# Fitting an antibody to the LytR response regulatory domain

The binder, an antibody Fv, covered a helix and neighbouring strand and loop residues on the response regulatory domain of Staphylococcus aureus LytR. This surface mixed acidic side chains with exposed nonpolar ones.

Target sequence: KALIIDDEPLARNELTYLLNEIGGFEEINEAENVKETLEALLINQYDIIFLDVNLMDENGIELGAKIQKMKEPPAIIFATAHDQYAVQAFELNATDYILKPFGQKRIEQAVNKVR

Starting antibody: VH: EVQLVESGGGLVQPGGSLRLSCAASGFTFRNYAMNWVRQAPGKGLEWVGEIYRSSSTITTHYAESVKGRFTISRDDSKNSLYLQMNSLKTEDTAVYYCARLGPWGSGYLSGDYSIDPWGQGTTVTVSS VL: DIVMTQTPLSLSVTPGQPASISCKSSQSLLSSNGKTLLNWVLQKPGQSPQRLIYEASNRASGVPDRFSGSGSGTDFTLKISRVEAEDVGVYYCMQDLRRVTFGQGTKLEIK

Predicted complex (target, then binder):
């Protein structure tokens, strides 16, 4: 079960397409902001979160830090157009940090780190 | 030929309800996001909401002016888009258009991302 | 919401002369996959909107080459090199990066 967190519908659509090609996901959910993300986390338990650093007027690194403080946090894979936050992602124990545009092989490598 | 045809408009009293339909043809309907856009008399275009299929779920979003009163749905087997309008107000008086956005979903790779076509519109008048 | 601001709101042009319409967005329309998601649509009198320009500068099929779009980031321009009588109508810029929003419209009339 995966959650895609990105404020751009086209980016969420691209990632959903690639995850379906890779397979192995029972359910893929989406959120476009911090509020929707927190609501989804209250309702569901996710194995993997794909998190964009740029969430309109919010910082995805800060959201990632909040998620890592959960009792049973999901694996966090940052998926973003920005390369300058890789050190911060590492410091949060993110599972991976992937640059847009996505490649299927690179996404699959990141997913395999969770399994 | 790609076509969108709206229907279901009419005259209603404030507080009433109306259901609009948009019949789609000439394309793989499930591969596109759909939008409702309205235009009050003598005014510009105003987005009402969107609906698209994301993996195993249907996602909808609404303009704040209609949130809680309007519901967008789609039936991909019938190539149809719907707008249920409840608790109508006089400011909801407008021509309502459906418009296709995409491609989307499994069709993502098949073309340029844009909004096209638009339907001909259906008129909703909310008046005492 | 991404606010779209058009100028001018009204334009009266002598046939054969150029016309230019400006559109500004409250935030960049550059998507993370490199596309600039700015569109121009035309609503002719008594008709529904029709696509003119997508991705800031691409002309839709059937649109004459006297129409051109340009711009990036937050600043965009639609130009008509020689206005013809059939170009009368209201021009809207719109973004489809996130939740579609429209400019106020620019009404083009012939002098």
């Amino acid at each position: 079960k995966a959650l895609i967190i990105d404020d751009e519908p086209l980016a969420r659509n691209e990632l959903t397409y690639l995850l379906n090609e890779i397979g192995g996901f029972e359910e893929i959910n989406e959120a476009e902001n911090v509020k929707e993300t927190l609501e989804a986390l209250l309702i569901n338990q996710y194995d993997i979160i794909f998190l964009d650093v740029n969430l309109m007027d919010e910082n995805g690194i800060e959201l990632g830090a909040k998620i890592q403080k959960m009792k049973e946090p999901p694996a966090i894979i940052f998926a973003t157009a920005h390369d300058q936050y890789a050190v911060q992602a590492f410091e949060l124990n993110a599972t991976d940090y992937i640059l847009k545009p996505f490649g299927q092989k690179r996404i699959e490598q990141a997913v395999n780190k969770v399994r | 030929e790609v076509q969108l045809v709206e229907s279901g408009g009419g005259l209603v009293q404030p507080g009433g309800s109306l259901r609009l339909s948009c019949a789609a043809s000439g394309f793989t309907f499930r591969n596109y996001a759909m939008n409702w856009v309205r235009q009050a008399p003598g005014k510009g275009l105003e987005w009402v909401g969107e609906i698209y299929r994301s993996s195993s779920t249907i996602t909808t979003h609404y303009a704040e002016s209609v949130k809680g009163r309007f519901t967008i749905s789609r039936d991909d087997s019938k190539n149809s888009l719907y707008l249920q309008m409840n608790s109508l107000k006089t400011e909801d008086t407008a021509v309502y258009y459906c418009a296709r956005l995409g491609p989307w979903g499994s069709g993502y790779l098949s073309g340029d991302y844009s909004i096209d076509p638009w339907g001909q519109g259906t008129t909703v008048t909310v008046s005492s | 919401d991404i606010v779209m601001t058009q100028t001018p709101l009204s334009l009266s042009v002598t046939p054969g002369q150029p016309a230019s319409i400006s559109c500004k967005s409250s935030q960049s329309l550059l998507s993370s996959n490199g596309k600039t998601l700015l569109n121009w649509v035309l609503q002719k009198p008594g008709q529904s909107p029709q696509r003119l320009i997508y991705e800031a500068s691409n002309r839709a099929s059937g649109v004459p080459d006297r129409f051109s779009g340009s711009g990036s980031g937050t600043d965009f321009t639609l130009k008509i090199s020689r206005v013809e009588a059939e170009d009368v109508g209201v021009y809207y810029c719109m973004q489809d990066l996130r939740r579609v929003t429209f400019g106020q419209g620019t009404k083009l009339e012939i002098k």

All structures and binding effects described here were computed, and none was measured. Residues are numbered sequentially along each chain, without an antibody numbering scheme. Each trial modified the best design so far, called the current lead.

## Trial 1

The light-chain replacements were Asn33Tyr, Leu97Arg and Arg99His. Asn33 had grazed target Leu10 and Glu14, Leu97 had rested against target Glu8, and Arg99 had formed a salt bridge with target Glu32. The thing to know about this set is that it left predicted binding about the same, so it was not kept.

Tyr33 hydrogen-bonded to the backbone of target Leu10 and Ala11, and Arg97 paired with target Asp7 and Glu8. His99 held target Glu32 by only a hydrogen bond, so gains and losses may have cancelled.

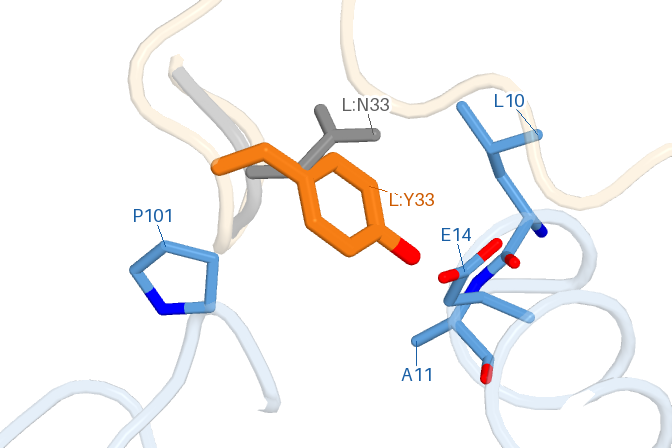
Light-chain Asn33Tyr near target Leu10, Ala11, Glu14 and Pro101, with the old side chain gray, the new one orange and target residues blue. These views use one predicted model apiece and draw its polar contacts as dashes; the description keeps to bonds found in a majority of the models.

## Trial 2

Heavy-chain Ala33Tyr and Arg53Lys changed two residues without steady target contacts. In this variant, modelled binding was about as strong as in the current lead, which stayed.

Tyr33 met target Pro9 and hydrogen-bonded to target Glu30, but heavy-chain Trp104 lost its packing against target Pro9 and Asn13, perhaps an even exchange.

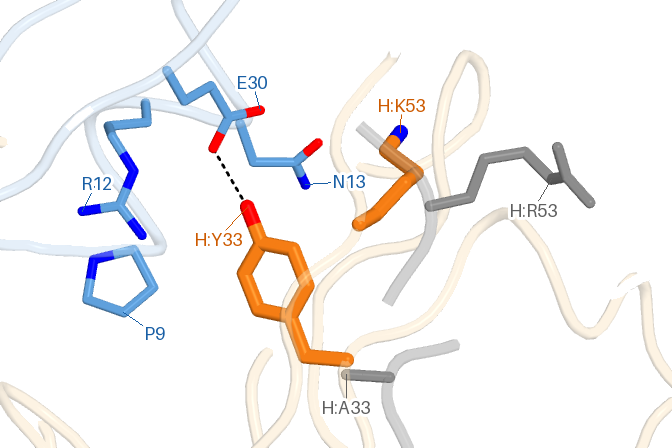
Heavy-chain Ala33Tyr and Arg53Lys with target Pro9, Arg12, Asn13 and Glu30.

## Trial 3

Heavy-chain Trp104Phe and Leu109Phe altered CDR-H3, where Trp104 had lain against target Pro9 and Asn13, and Leu109 against target Tyr17. Predicted binding afterwards was greatly reduced, and both were discarded.

The antibody could not be placed reliably, so no contacts explained the loss or singled out either replacement.

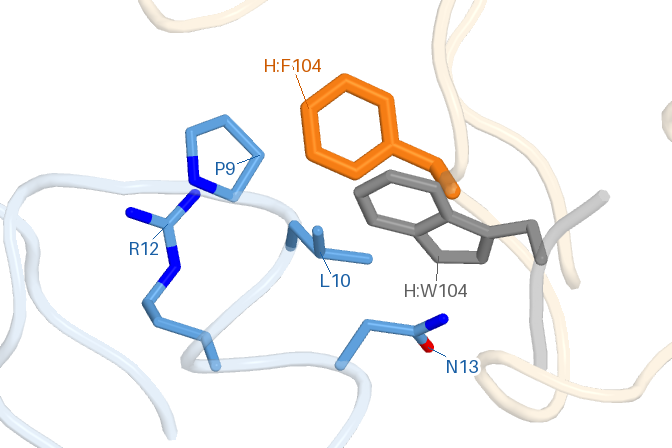
Heavy-chain Trp104Phe with target Pro9, Leu10, Arg12 and Asn13.

## Trial 4

Heavy-chain Arg53Lys was paired with heavy-chain Tyr108Arg. Of the old residues, only Tyr108 had steady contacts, with target Leu10, Asn13 and Glu14. In silico, the variant's affinity was on par with the current lead, which was retained.

Lys53 stayed unengaged and Arg108 merely brushed target Tyr17. The tyrosine's packing seemed dispensable, possibly offset by new hydrogen bonds elsewhere.

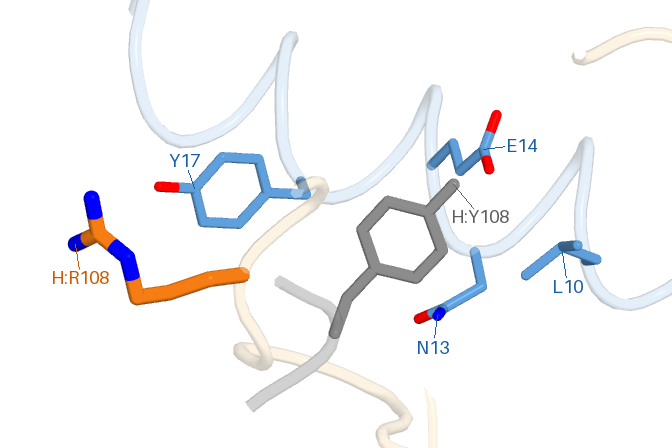
Heavy-chain Tyr108Arg with target Leu10, Asn13, Glu14 and Tyr17.

## Trial 5

Heavy-chain Ser55Asn and Tyr108Arg accompanied light-chain Asn33Met. Ser55 had skimmed target Thr16, Asn20 and Ile28, Tyr108 had covered target Leu10, Asn13 and Glu14, and Asn33 had grazed target Leu10 and Glu14. Together, the replacements were predicted to leave the antibody binding more tightly, and this became the current lead.

Met33 settled against target Leu10, Ala11, Glu14, Lys100, Pro101 and Phe102. Asn55 hydrogen-bonded to target Asn20 and met target Ile28, while Arg108 lay against target Tyr17. Flexible, nonpolar methionine plausibly suited the largely hydrophobic patch between helix and loop, although its contribution was not isolated.

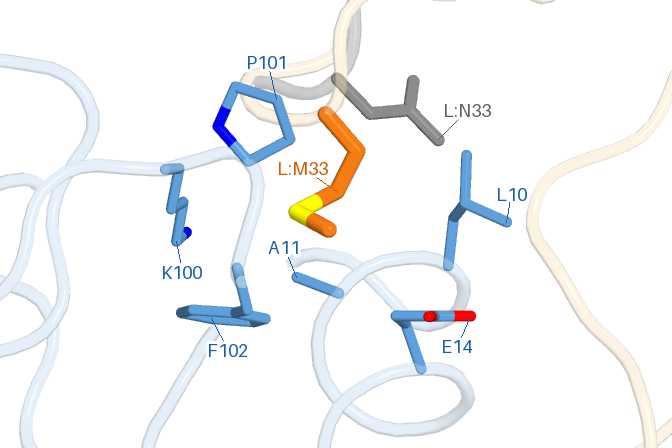
Light-chain Asn33Met with target Leu10, Ala11, Glu14, Lys100, Pro101 and Phe102.

## Trial 6

Heavy-chain Leu109Asn and light-chain Leu97Lys removed two leucines, the first now touching target Leu10 and Glu14, the second target Glu8. The thing to know about this pair is that it left the predicted interaction essentially alone, and the lead stood.

Asn109 made no steady contact and Lys97 scarcely reached target Glu8 and Pro9, suggesting that neither leucine was essential.

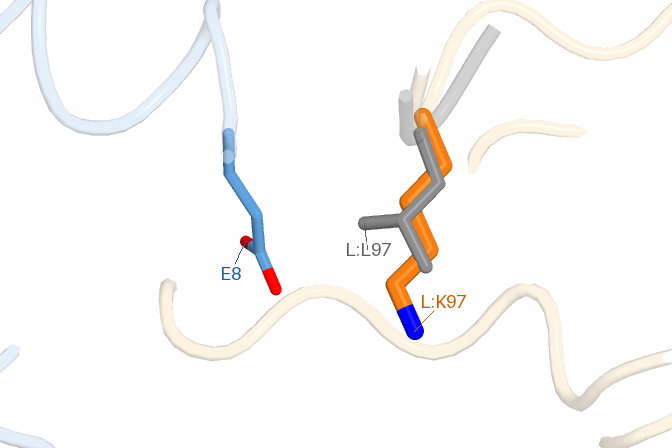
Light-chain Leu97Lys with target Glu8.

## Trial 7

The heavy-chain replacements were Asn55Tyr and Arg108Tyr. Asn55 had engaged target Asn20 and Ile28, and Arg108 target Tyr17. In this variant, computed binding was slightly weaker than in the current lead, so it was dropped.

The antibody shifted, Tyr55 leaned on target Asn20 without the hydrogen bond, and Tyr108 found no steady partner. Either loss could have contributed.

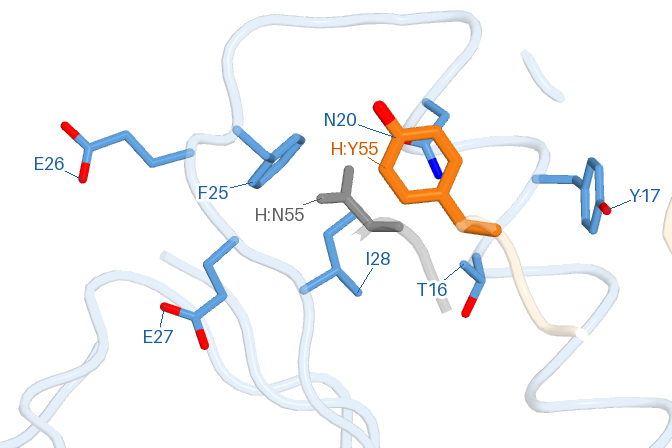
Heavy-chain Asn55Tyr with target residues including Thr16, Asn20 and Ile28.

## Trial 8

Heavy-chain Ser54Gly and Ser106Val joined light-chain Met33Ile. Ser54 had hydrogen-bonded to target Glu30, Ser106 had brushed target Tyr17, and Met33 had spanned the patch between helix and loop. Predicted binding after these replacements was reduced, and none was kept.

Ile33 retained only target Leu10, Gly54 lost the hydrogen bond, and Val106 remained peripheral. Shorter, branched isoleucine may have lacked the reach to cover the patch.

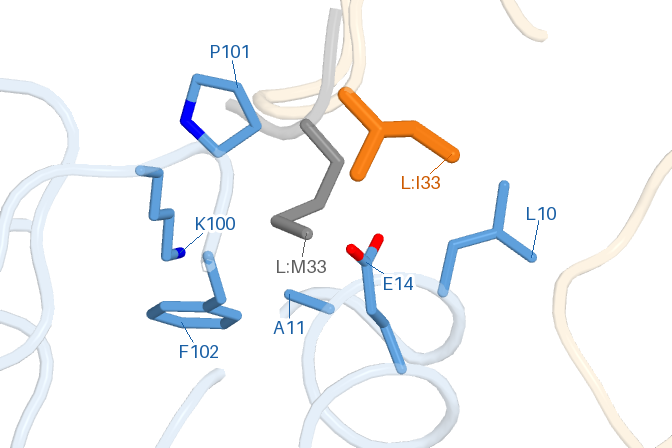
Light-chain Met33Ile with target Leu10, Ala11, Glu14, Lys100, Pro101 and Phe102.

## Trial 9

Heavy-chain Ser54Gly and light-chain Met33Tyr again changed the partners of target Glu30 and of that patch, respectively. In silico, affinity declined relative to the current lead, which remained in place.

Tyr33 covered most of the patch but missed target Leu10, as light-chain Lys35 now did too. A rigid ring may have fitted less well, though Gly54's lack of contact could also explain the decline.

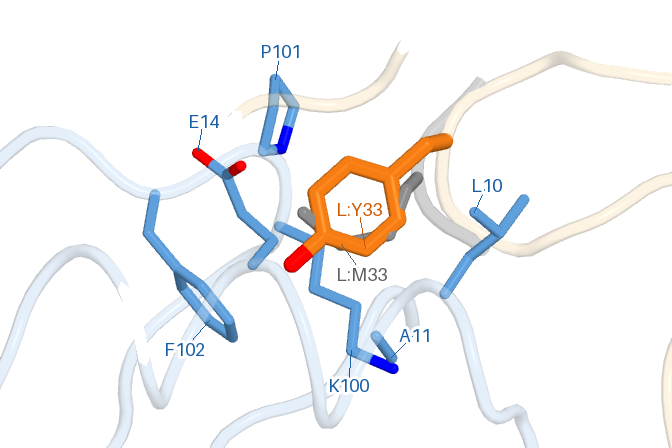
Light-chain Met33Tyr with target Leu10, Ala11, Glu14, Lys100, Pro101 and Phe102.

## Trial 10

Heavy-chain Arg108Val came with light-chain Ser32Phe and Arg98Thr. Arg108 had touched target Tyr17, Ser32 had hydrogen-bonded to target Glu8 and Lys100, and Arg98 had formed a salt bridge with target Asp7 while contacting target Met56. The set was predicted to leave the antibody binding far less tightly and was rejected.

No dependable model of the complex emerged. Losing the serine hydroxyl and a positive charge beside an acidic loop was a plausible but unconfirmed cause.

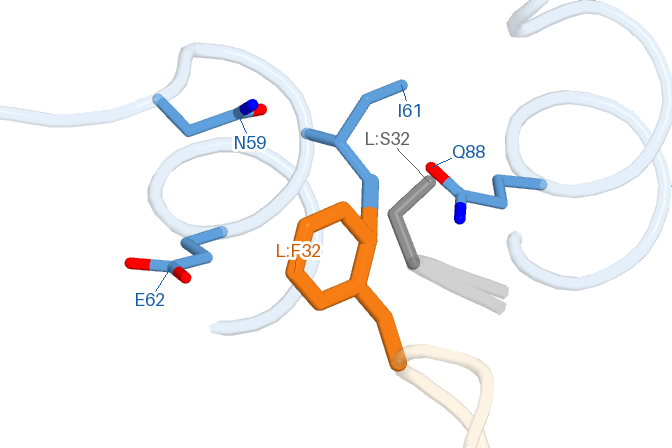
Light-chain Ser32Phe with target Asn59, Ile61, Glu62 and Gln88, the old binder superimposed on the new pose.

## Trial 11

The replacements were heavy-chain Pro103Tyr and light-chain Lys35Leu. Pro103's backbone had hydrogen-bonded to target Asn13, and Lys35 had rested on target Leu10. Predicted binding afterwards was reduced, tentatively, and the lead was unchanged.

Tyr103 kept the backbone bond and covered target Pro9, Leu10 and Asn13, while Leu35 hardly reached target Leu10. Heavy-chain Trp104 lost packing and heavy-chain Ser54 a hydrogen bond, perhaps outweighing the gains.

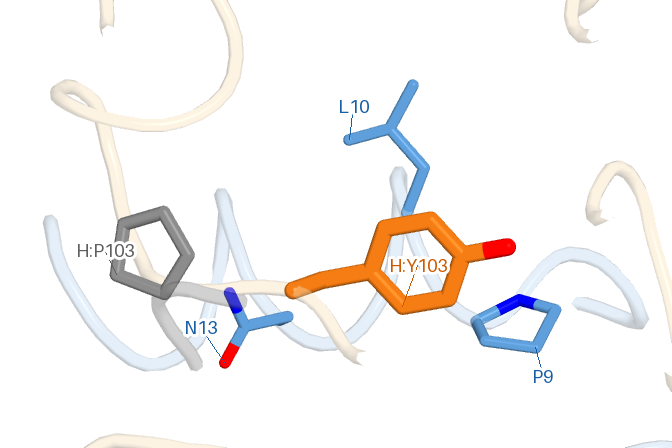
Heavy-chain Pro103Tyr with target Pro9, Leu10 and Asn13, the old binder superimposed on the new pose.

## Trial 12

Light-chain Met33Val and Arg98Lys changed the methionine spanning the patch and the arginine contacting target Asp7 and Met56. The thing to know about this pair is that it weakened the modelled interaction, so it was set aside.

Val33 reached only target Leu10 and Glu14. Lys98 preserved the salt bridge but lost target Met56. Reduced packing at either position was a likely cause.

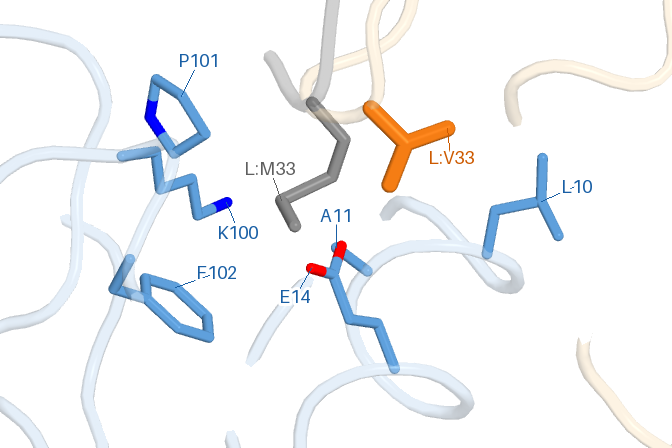
Light-chain Met33Val with target Leu10, Ala11, Glu14, Lys100, Pro101 and Phe102.

## Trial 13

Heavy-chain Arg53Lys and Gly102Phe replaced residues that had no consistent target partner. In this variant, predicted binding was stronger than in the current lead, and both were carried forward.

Lys53 hydrogen-bonded to target Asn13, and Phe102 lay against target Pro9, although heavy-chain Tyr52 and Ser54 lost hydrogen bonds to target Glu30. Aromatic rings pack well against proline, and earlier combinations containing Arg53Lys had been neutral, which pointed to Phe102 or the pairing without proving either.

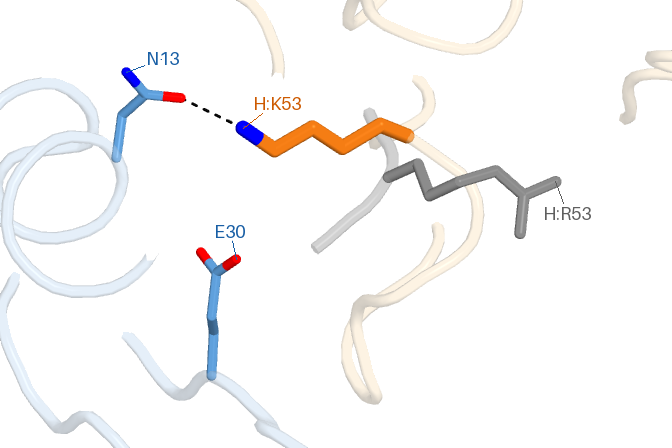
Heavy-chain Arg53Lys with target Asn13 and Glu30.

## Trial 14

The heavy-chain replacements were Tyr52Trp, Thr57Lys and Ile58Tyr. Tyr52 had hydrogen-bonded to target Arg12, Thr57 had skimmed target Asn29, Glu30 and Tyr46, and Ile58 had lacked steady contact. Computed binding afterwards was roughly unchanged, and none was adopted.

The antibody shifted, bringing Trp52 against target Pro9, while Lys57 and Tyr58 made little or no contact. New hydrogen bonds from heavy-chain Asn55 may have balanced losses elsewhere.

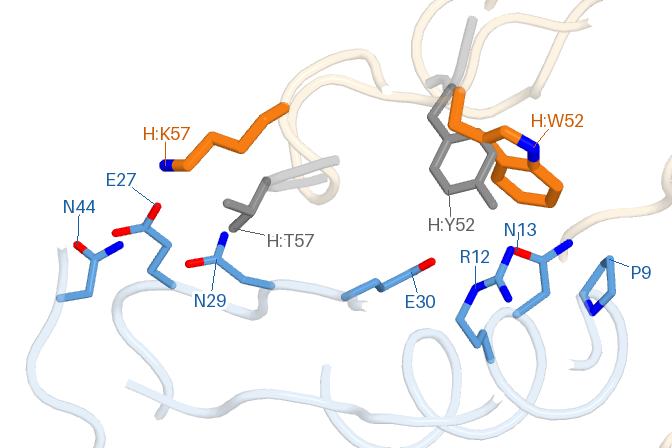
Heavy-chain Tyr52Trp and Thr57Lys with target residues including Pro9, Arg12, Glu27 and Asn29.

## Trial 15

Heavy-chain Ile58Pro and Trp104Ile changed an unengaged isoleucine and a tryptophan then touching target Leu10 and Asn13. In silico, affinity improved slightly over the current lead, and both were kept.

Pro58 made no steady contact, Ile104 met target Tyr17, and the heavy-chain Ser106 backbone hydrogen-bonded to target Glu14. CDR-H3 may have settled better along the helix, or proline may have stiffened CDR-H2.

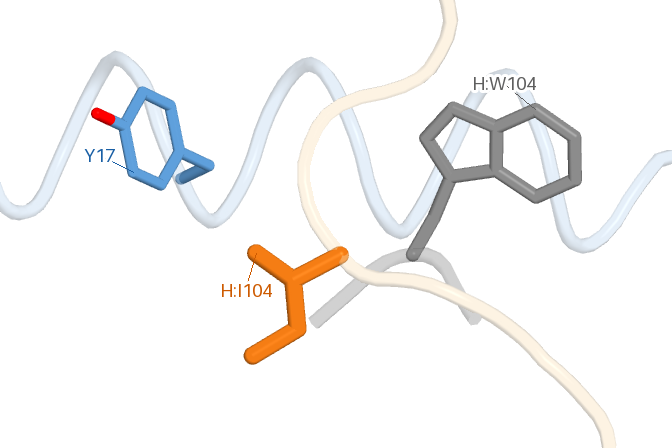
Heavy-chain Trp104Ile with target Tyr17, the old binder superimposed on the new pose.

## What the target wanted from a binder

The best design came from trial 15 and was predicted to bind far better than the start, with moderate confidence in its interface. It carried heavy-chain Arg53Lys, Ser55Asn, Ile58Pro, Gly102Phe, Trp104Ile and Tyr108Arg, plus light-chain Asn33Met.

Final antibody: VH: EVQLVESGGGLVQPGGSLRLSCAASGFTFRNYAMNWVRQAPGKGLEWVGEIYKSNSTPTTHYAESVKGRFTISRDDSKNSLYLQMNSLKTEDTAVYYCARLFPIGSGRLSGDYSIDPWGQGTTVTVSS VL: DIVMTQTPLSLSVTPGQPASISCKSSQSLLSSMGKTLLNWVLQKPGQSPQRLIYEASNRASGVPDRFSGSGSGTDFTLKISRVEAEDVGVYYCMQDLRRVTFGQGTKLEIK

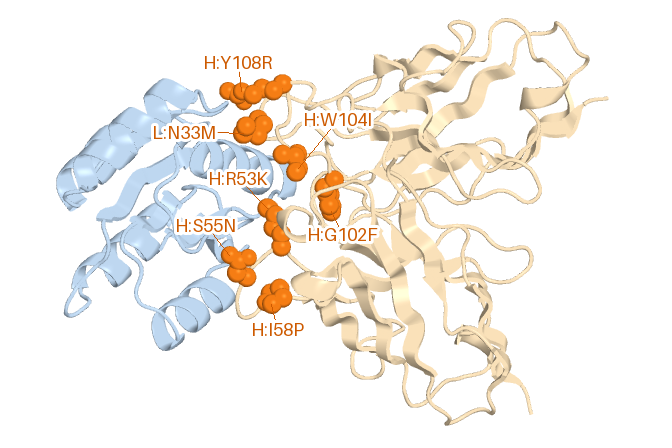
The whole final complex, with the target pale blue, the binder pale orange and side chains differing from the start as orange spheres.

The predictions favored a long, flexible, nonpolar side chain at light-chain position 33, reaching from target Leu10 to Phe102. They also favored keeping polar partners for the target's acids: small light-chain Ser32 for target Glu8, and positive light-chain Arg98 and Arg99 near target Asp7 and Glu32.

Along the helix, the favored design placed aromatic heavy-chain Phe102 on target Pro9 and aliphatic heavy-chain Ile104 on target Tyr17. Heavy-chain Tyr52 hydrogen-bonded to target Arg12 and Glu32, while heavy-chain Lys53 linked target Asn13 and Glu30.

The predictions disfavored combinations that exchanged light-chain Met33 for a branched or aromatic residue, removed light-chain Ser32 and Arg98 together, or put phenylalanine at both heavy-chain positions 104 and 109. Because every trial combined replacements, these preferences for individual positions remained inferences.